The target is competence protein ComGG from Bacillus subtilis.

Target sequence: QYISRCMFEKETKELYIGENLLQNGVLLSIRHVLEERKGQEGTQQFLYGRVSYYIHDTSIKEQKEINLRVSTDSGTERTAQIVFDQKQKKLLRWTE

Starting binder: MSEKEKEKIVKEASDEVKEKIGPKISKKSLDLILKGIEALVIEGIDKFIKYNEKLIEDPDLLPHMAFIQKLFRKIRFLIFSEN

The predicted pose of the binder on its target:
Amino acid sequence: QYISRCMFEKETKELYIGENLLQNGVLLSIRHVLEERKGQEGTQQFLYGRVSYYIHDTSIKEQKEINLRVSTDSGTERTAQIVFDQKQKKLLRWTE
Amino acid sequence: MSEKEKEKIVKEASDEVKEKIGPKISKKSLDLILKGIEALVIEGIDKFIKYNEKLIEDPDLLPHMAFIQKLFRKIRFLIFSEN
Repeated sequence: QYISRCMFEKETKELYIGENLLQNGVLLSIRHVLEERKGQEGTQQFLYGRVSYYIHDTSIKEQKEINLRVSTDSGTERTAQIVFDQKQKKLLRWTE
Repeated sequence: MSEKEKEKIVKEASDEVKEKIGPKISKKSLDLILKGIEALVIEGIDKFIKYNEKLIEDPDLLPHMAFIQKLFRKIRFLIFSEN
């Protein structure tokens, strides 16, 4: 019982770590676009893991498609995609 | 986004946390969530990341983390929903 509860809590925390990293990545990538930083990608290490993002132009000039990859230190990987309109400063889509 | 709109987002999100999970957690843990909200909306990404890491380490918040992270996603859409 105790061992099963400890493993469940570790697996649950792992899910929340992944979500934290993903949410950090969303903020960093939007900042990259809004600050008009050089390049179309970025990566950063955080507590418990790292985030990478890749920014692509779309057919709509002001809209950027951003692909995010999260990798936790324990080996979990997640991906997500957002669509961000830099003129309207609007987060249009967030899919996983 | 105007300062008044940011204050409204902070107040509404903070009130939701106080109502939905405030009675179930310690005052210290509640304060940490409220600081995370304020950082996300007003203070900026570096402060938010710092608080967000502290939230994941707080065992009092583990049962409520899905609600907290969903709220943070909602706030991101509100911040980036041009007026």

All structures here are computed models, and all binding outcomes are predictions, not measurements.

The first variant is N52M+Q69K+F80V. In the starting design, the initial reference, binder Asn52 and Gln69 hydrogen-bond to target Asn20, while binder Phe80 lies against target Ile30, Phe84 and Leu91. The predicted verdict is a large loss. The binder finds no reliable pose, so no single substitution can be blamed.

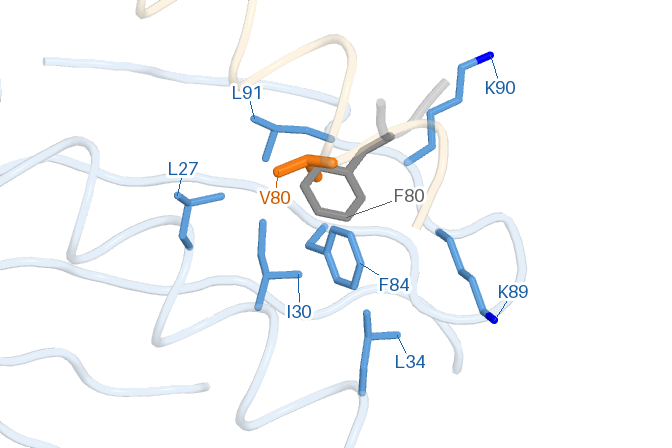
F80V near target Ile30, Phe84 and Leu91, with the old side chain gray, the new one orange and target residues blue. Dashes in these pictures mark polar contacts in a single prediction; the text goes by what most predictions agree on, which may be fewer bonds.

I56L alters a helix 3 residue resting on target Lys13, Tyr16 and Tyr48. The call is that predicted binding is up, and this becomes the reference. Leucine trades target Lys13 for Ile17 and Asn20, suggesting that its shape fits this stretch of helix better.

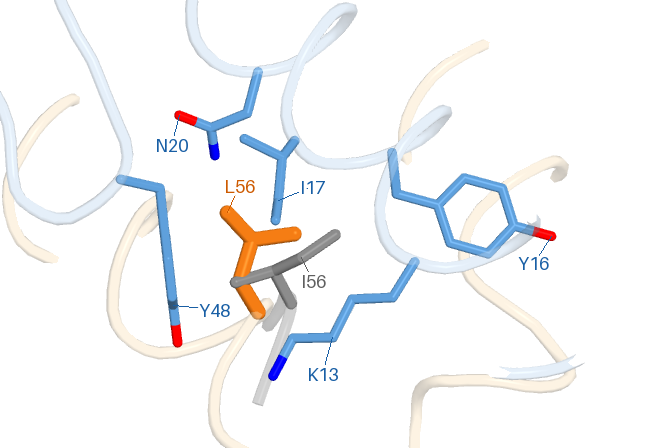
I56L with target Lys13, Tyr16, Ile17, Asn20 and Tyr48.

M65Y replaces a helix 4 methionine that leans on target Tyr16. In this variant, the modeled hold is much weaker. Tyrosine adds a hydrogen bond to target Asn20, but binder Gln69 leaves target Tyr16 and binder Arg73 loses its salt bridge to target Glu19. Disturbing these neighbors may be the cost.

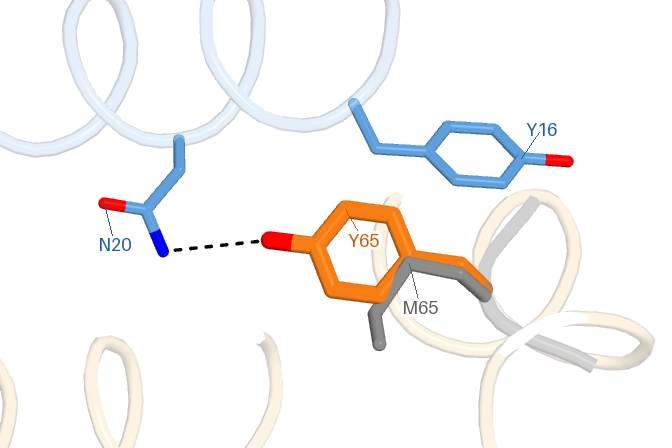
M65Y with target Tyr16 and Asn20.

Q69L removes a helix 4 amide that hydrogen-bonds to the backbone of target Tyr16 and lies against Glu19. The computed verdict is a large loss. Leucine keeps the packing, but its side chain cannot hydrogen-bond and probably suits these polar surroundings poorly.

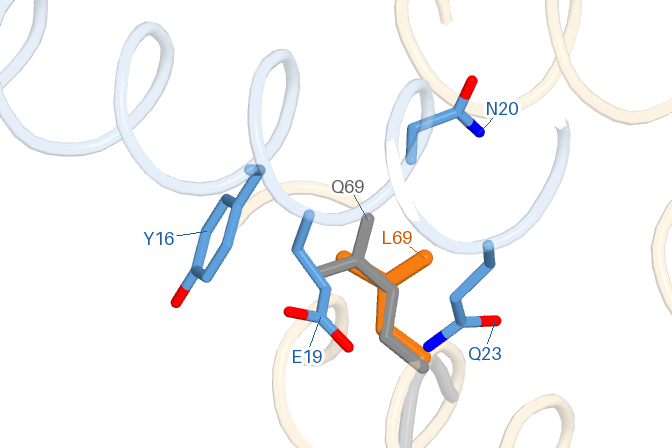
Q69L with target Tyr16, Glu19, Asn20 and Gln23.

I45F+E57I+R73V spans helices 3 and 4. Binder Ile45 touches target Leu27 and Arg31, binder Glu57 touches target Leu47, and binder Arg73 pairs with target Glu19 and Glu96 while covering Trp94. Predicted binding is sharply down. Phe45 adds target Ile30 and Ile57 meets target Tyr48, but Val73 hardly reaches the target. Uncovering Trp94 may contribute, though no substitution is isolated.

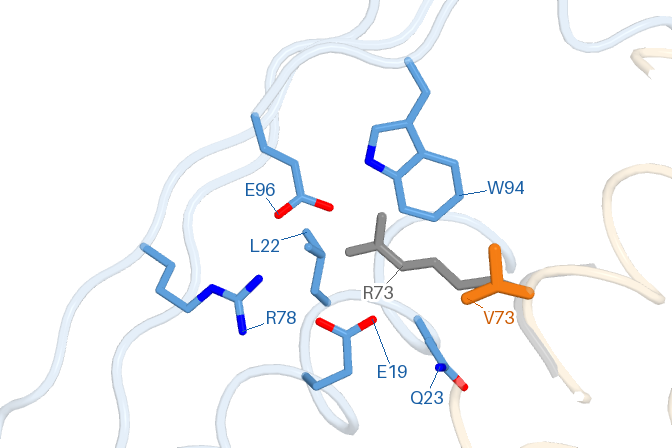
R73V with target Glu19, Arg78, Trp94 and Glu96.

Q69M returns to the binder glutamine bonded to the backbone of target Tyr16. The binder's hold is predicted to be much weaker. Methionine, like leucine, still touches target Tyr16 and Glu19. That both hydrophobic shapes fare badly suggests that the amide's polarity matters.

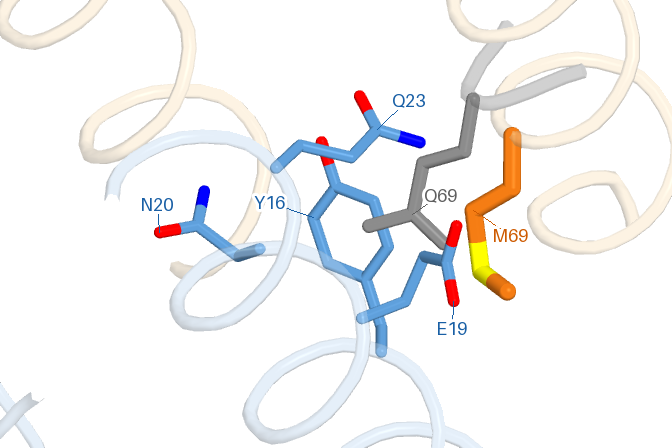
Q69M with target Tyr16, Glu19, Asn20 and Gln23.

M65H+F80E+S81I changes helix 4 and the terminal loop. Binder Met65 rests on target Tyr16, binder Phe80 covers target Ile30 and Phe84, and binder Ser81 only grazes target Lys90. The verdict is a predicted gain, and all three substitutions enter the reference. Ile81 takes over the Ile30 and Phe84 patch and pairs its backbone with target Lys89, leaving Glu80 mostly free. His65 hydrogen-bonds to target Glu19. Either the rearranged loop or the histidine could be responsible.

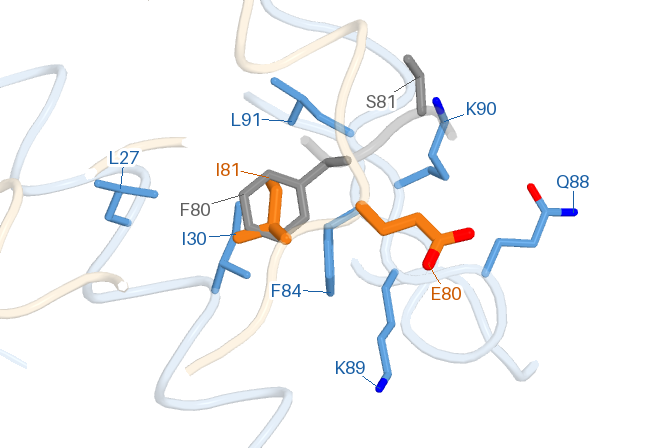
F80E+S81I with target Ile30, Phe84, Lys89 and Leu91.

Next comes H65F+A66R+N83Q. Binder His65 contacts target Leu15, Tyr16 and Glu19, while binder Ala66 and Asn83 only skim the surface. Predicted binding is flat, so the reference stays. Phe65 gives up the Glu19 hydrogen bond and reaches target Thr12, perhaps an even exchange. The other two positions remain peripheral.

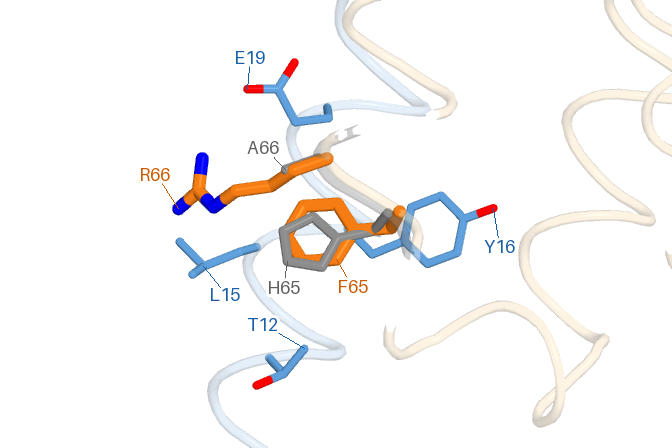
H65F+A66R with target Thr12, Leu15, Tyr16 and Glu19.

I45E+R73L+F77Y replaces the binder's isoleucine on target Leu27 and Arg31, its arginine on target Trp94 and Glu96, and its helix 4 phenylalanine along the target strand from Leu91 to Trp94. The modeled hold is far weaker, and no dependable pose emerges. Adding a charge or a hydroxyl at hydrophobic contacts could be costly, but the effects cannot be separated.

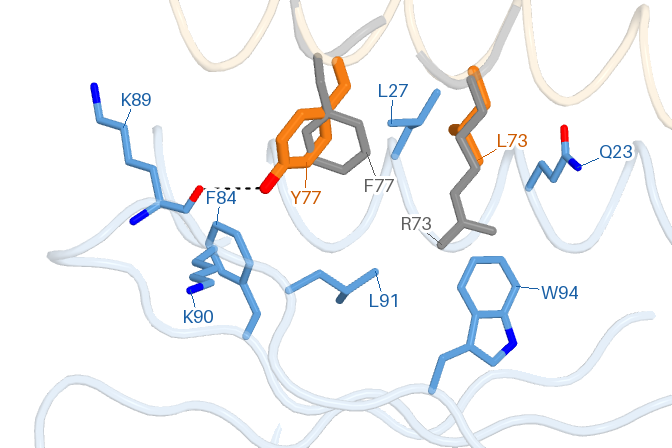
R73L+F77Y with target Gln23, Leu27, Leu91 and Trp94, the old binder superimposed on the new pose.

R76I exchanges a helix 4 arginine that hydrogen-bonds to target Gln23 and touches Leu27. The computed verdict is a gain, and the substitution is kept. Isoleucine sits against target Leu27 and Trp94, which probably favor a compact hydrophobic neighbor over a long charged one.

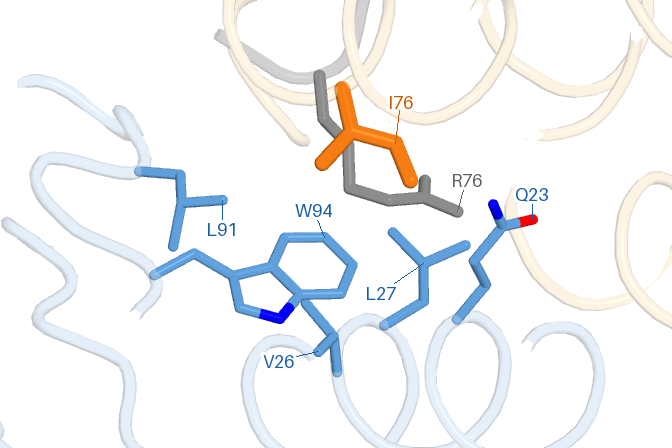
R76I with target Gln23, Leu27 and Trp94.

R73F replaces the binder arginine that bridges to target Glu19 and Glu96, lies on Trp94 and sits near the like-charged Arg78. The call is that predicted binding is level, and the reference stands. Phenylalanine keeps only the Trp94 contact. That packing may be what counts, or relief from repulsion may offset the lost salt bridges.

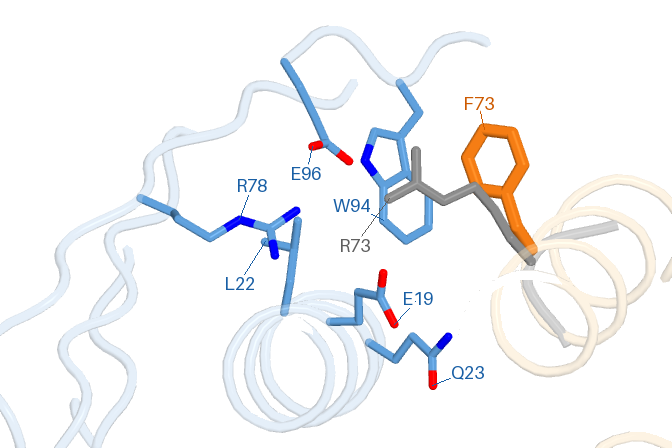
R73F with target Glu19, Arg78, Trp94 and Glu96.

H65W enlarges a binder ring that, in this reference, rests on target Tyr16 alone. The expected hold is unchanged, and histidine stays. Tryptophan touches the same residue, so its extra surface apparently goes unused.

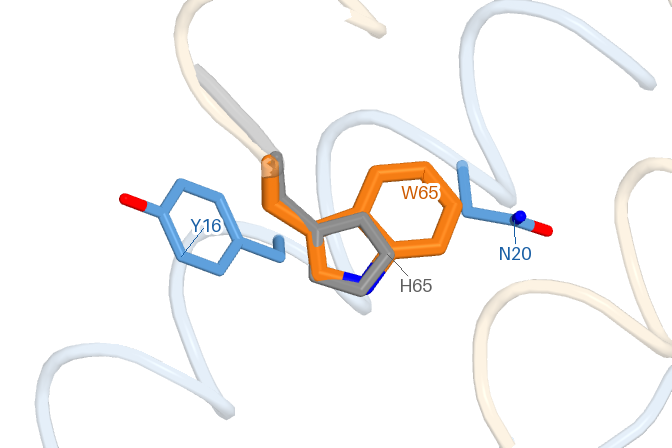
H65W with target Tyr16 and Asn20.

In I45W+F72D+I81V, the outgoing binder Ile45 touches target Leu27, binder Phe72 brushes target Gln23, and binder Ile81 covers target Leu27, Ile30 and Phe84. The predicted verdict is neutral, and nothing is carried forward. Val81 shifts to target Leu34 but keeps its backbone bond to Lys89, and Asp72 stays marginal. Trp45 reaches target Ile30, possibly making up for the smaller loop residue.

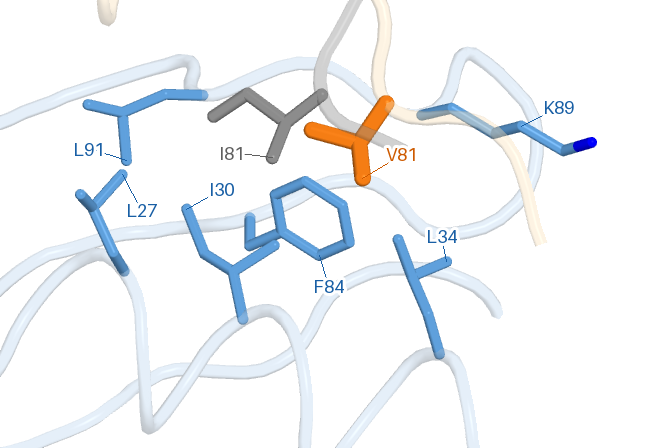
I81V with target Ile30, Leu34, Phe84 and Lys89.

L40V+R73M+I79N changes a helix 2 leucine on target Leu27, the arginine on target Glu19, Trp94 and Glu96, and a loop isoleucine at the fringe of target Lys89 and Lys90. Computed binding is flat, leaving the reference as it is. Val40 draws back from Leu27 and Asn79 remains at the edge. Met73 retains Trp94, again suggesting that packing matters more than charge there.

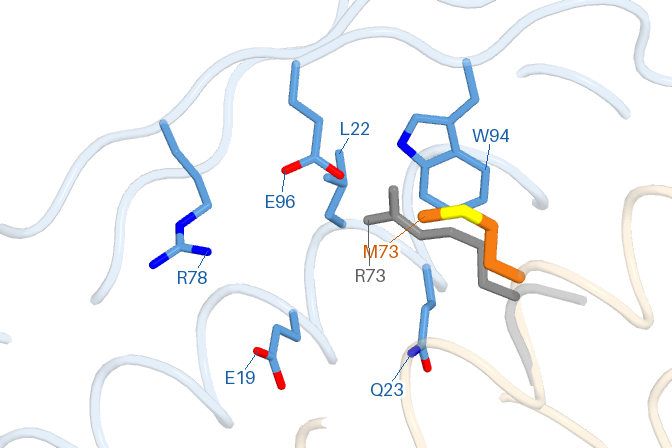
R73M with target Glu19, Arg78, Trp94 and Glu96.

A66L+I68L+I76L lies within helix 4. Binder Ala66 touches target Tyr16, binder Ile68 has no lasting target contact, and binder Ile76 meets target Leu27 and Trp94. The modeled hold is slightly stronger, making this the reference. All three leucines make only glancing contact, so their packing does not explain the result. New backbone-mediated hydrogen bonds from helix 3 to target Lys13, Tyr16 and Asn20 hint at a small reseating of the binder.

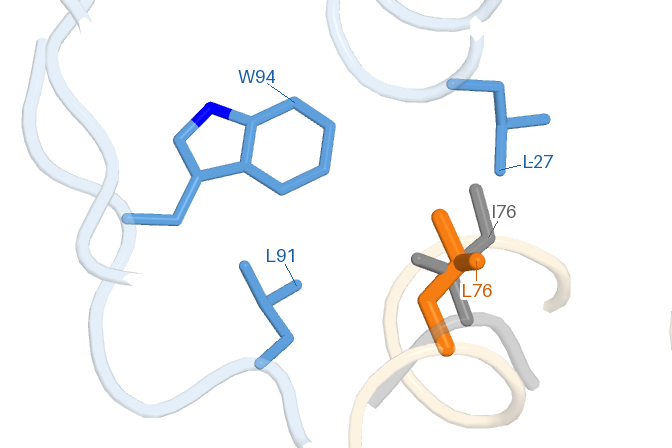
I76L with target Leu27, Leu91 and Trp94.

H65T shrinks the binder histidine, which now touches target Leu15 and Tyr16 and hydrogen-bonds to Glu19. The computed verdict is neutral, and histidine is retained. Threonine keeps only Tyr16, implying that the other contacts are dispensable.

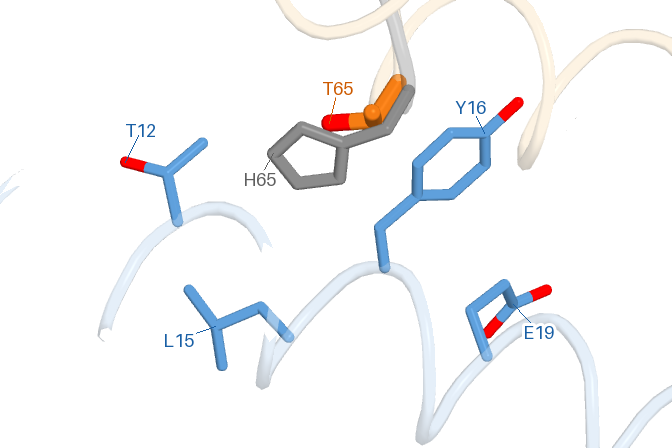
H65T with target Thr12, Leu15, Tyr16 and Glu19.

L56P replaces the helix 3 leucine nestled among target Tyr16, Ile17, Asn20 and Tyr48, with its backbone bonded to target Lys13. Predicted binding is about the same, and leucine stays. Proline loses Lys13 and Tyr16 but keeps Tyr48 along with Ile17 and Asn20, the contacts that arrived with I56L and may matter most.

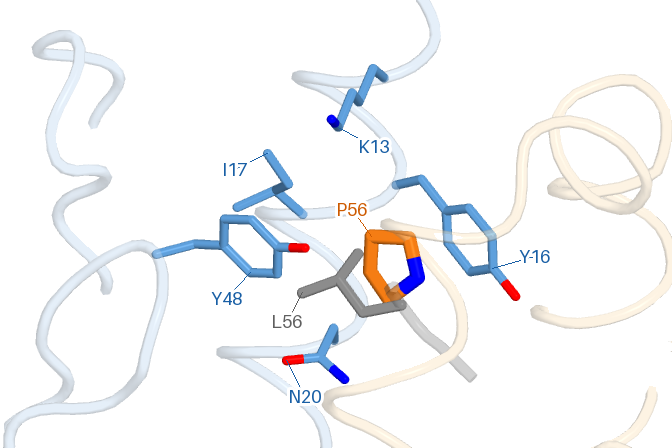
L56P with target Lys13, Tyr16, Ile17, Asn20 and Tyr48.

The best design overall carries I56L+M65H+A66L+I68L+R76L+F80E+S81I and is predicted to bind far better than the start.

Final binder: MSEKEKEKIVKEASDEVKEKIGPKISKKSLDLILKGIEALVIEGIDKFIKYNEKLLEDPDLLPHHLFLQKLFRKILFLIEIEN

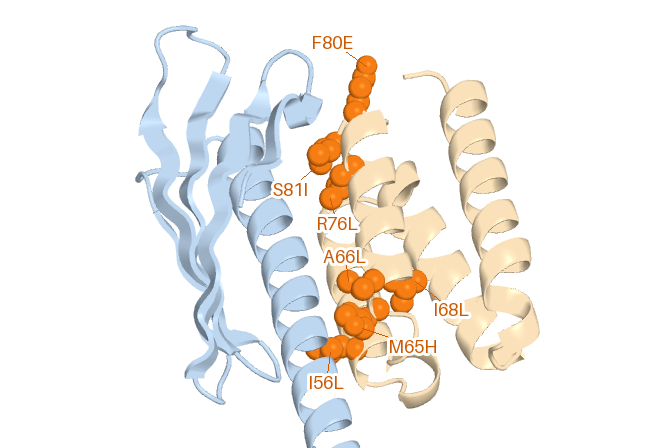
The final complex, with the target pale blue, the binder pale orange and side chains that differ from the start as orange spheres.

Against ComGG, the predictions favor hydrophobic coverage around a polar center. Binder position 56 does well with leucine, reaching target Ile17, Asn20 and Tyr48. Position 76, beside target Leu27 and Trp94, prefers isoleucine or leucine to arginine. Binder Ile45, Phe48 and Ile49 cover the area around target Leu27, and binder Phe77 lines the target strand from Leu91 to Trp94, although none of these is tested alone. The terminal loop appears best served by a hydrophobic residue such as Ile81 facing target Ile30 and Phe84, with a backbone bond to Lys89.

At the center, the predictions favor keeping binder Gln69 and probably Asn52, which ends up hydrogen-bonded to target Asn20, Gln23 and Asn24. Binder position 73 accepts arginine, phenylalanine or methionine, all of which reach target Trp94. Position 65 accepts histidine, phenylalanine, tryptophan or threonine against target Tyr16.

The clearest things to avoid are leucine or methionine at binder position 69 and tyrosine at 65, the latter tested only on an early reference. N52M, Q69K, F80V, I45F, I45E, E57I, R73V, R73L and F77Y warrant caution, but each appears only in a combination with a large predicted loss, so its own effect is unknown.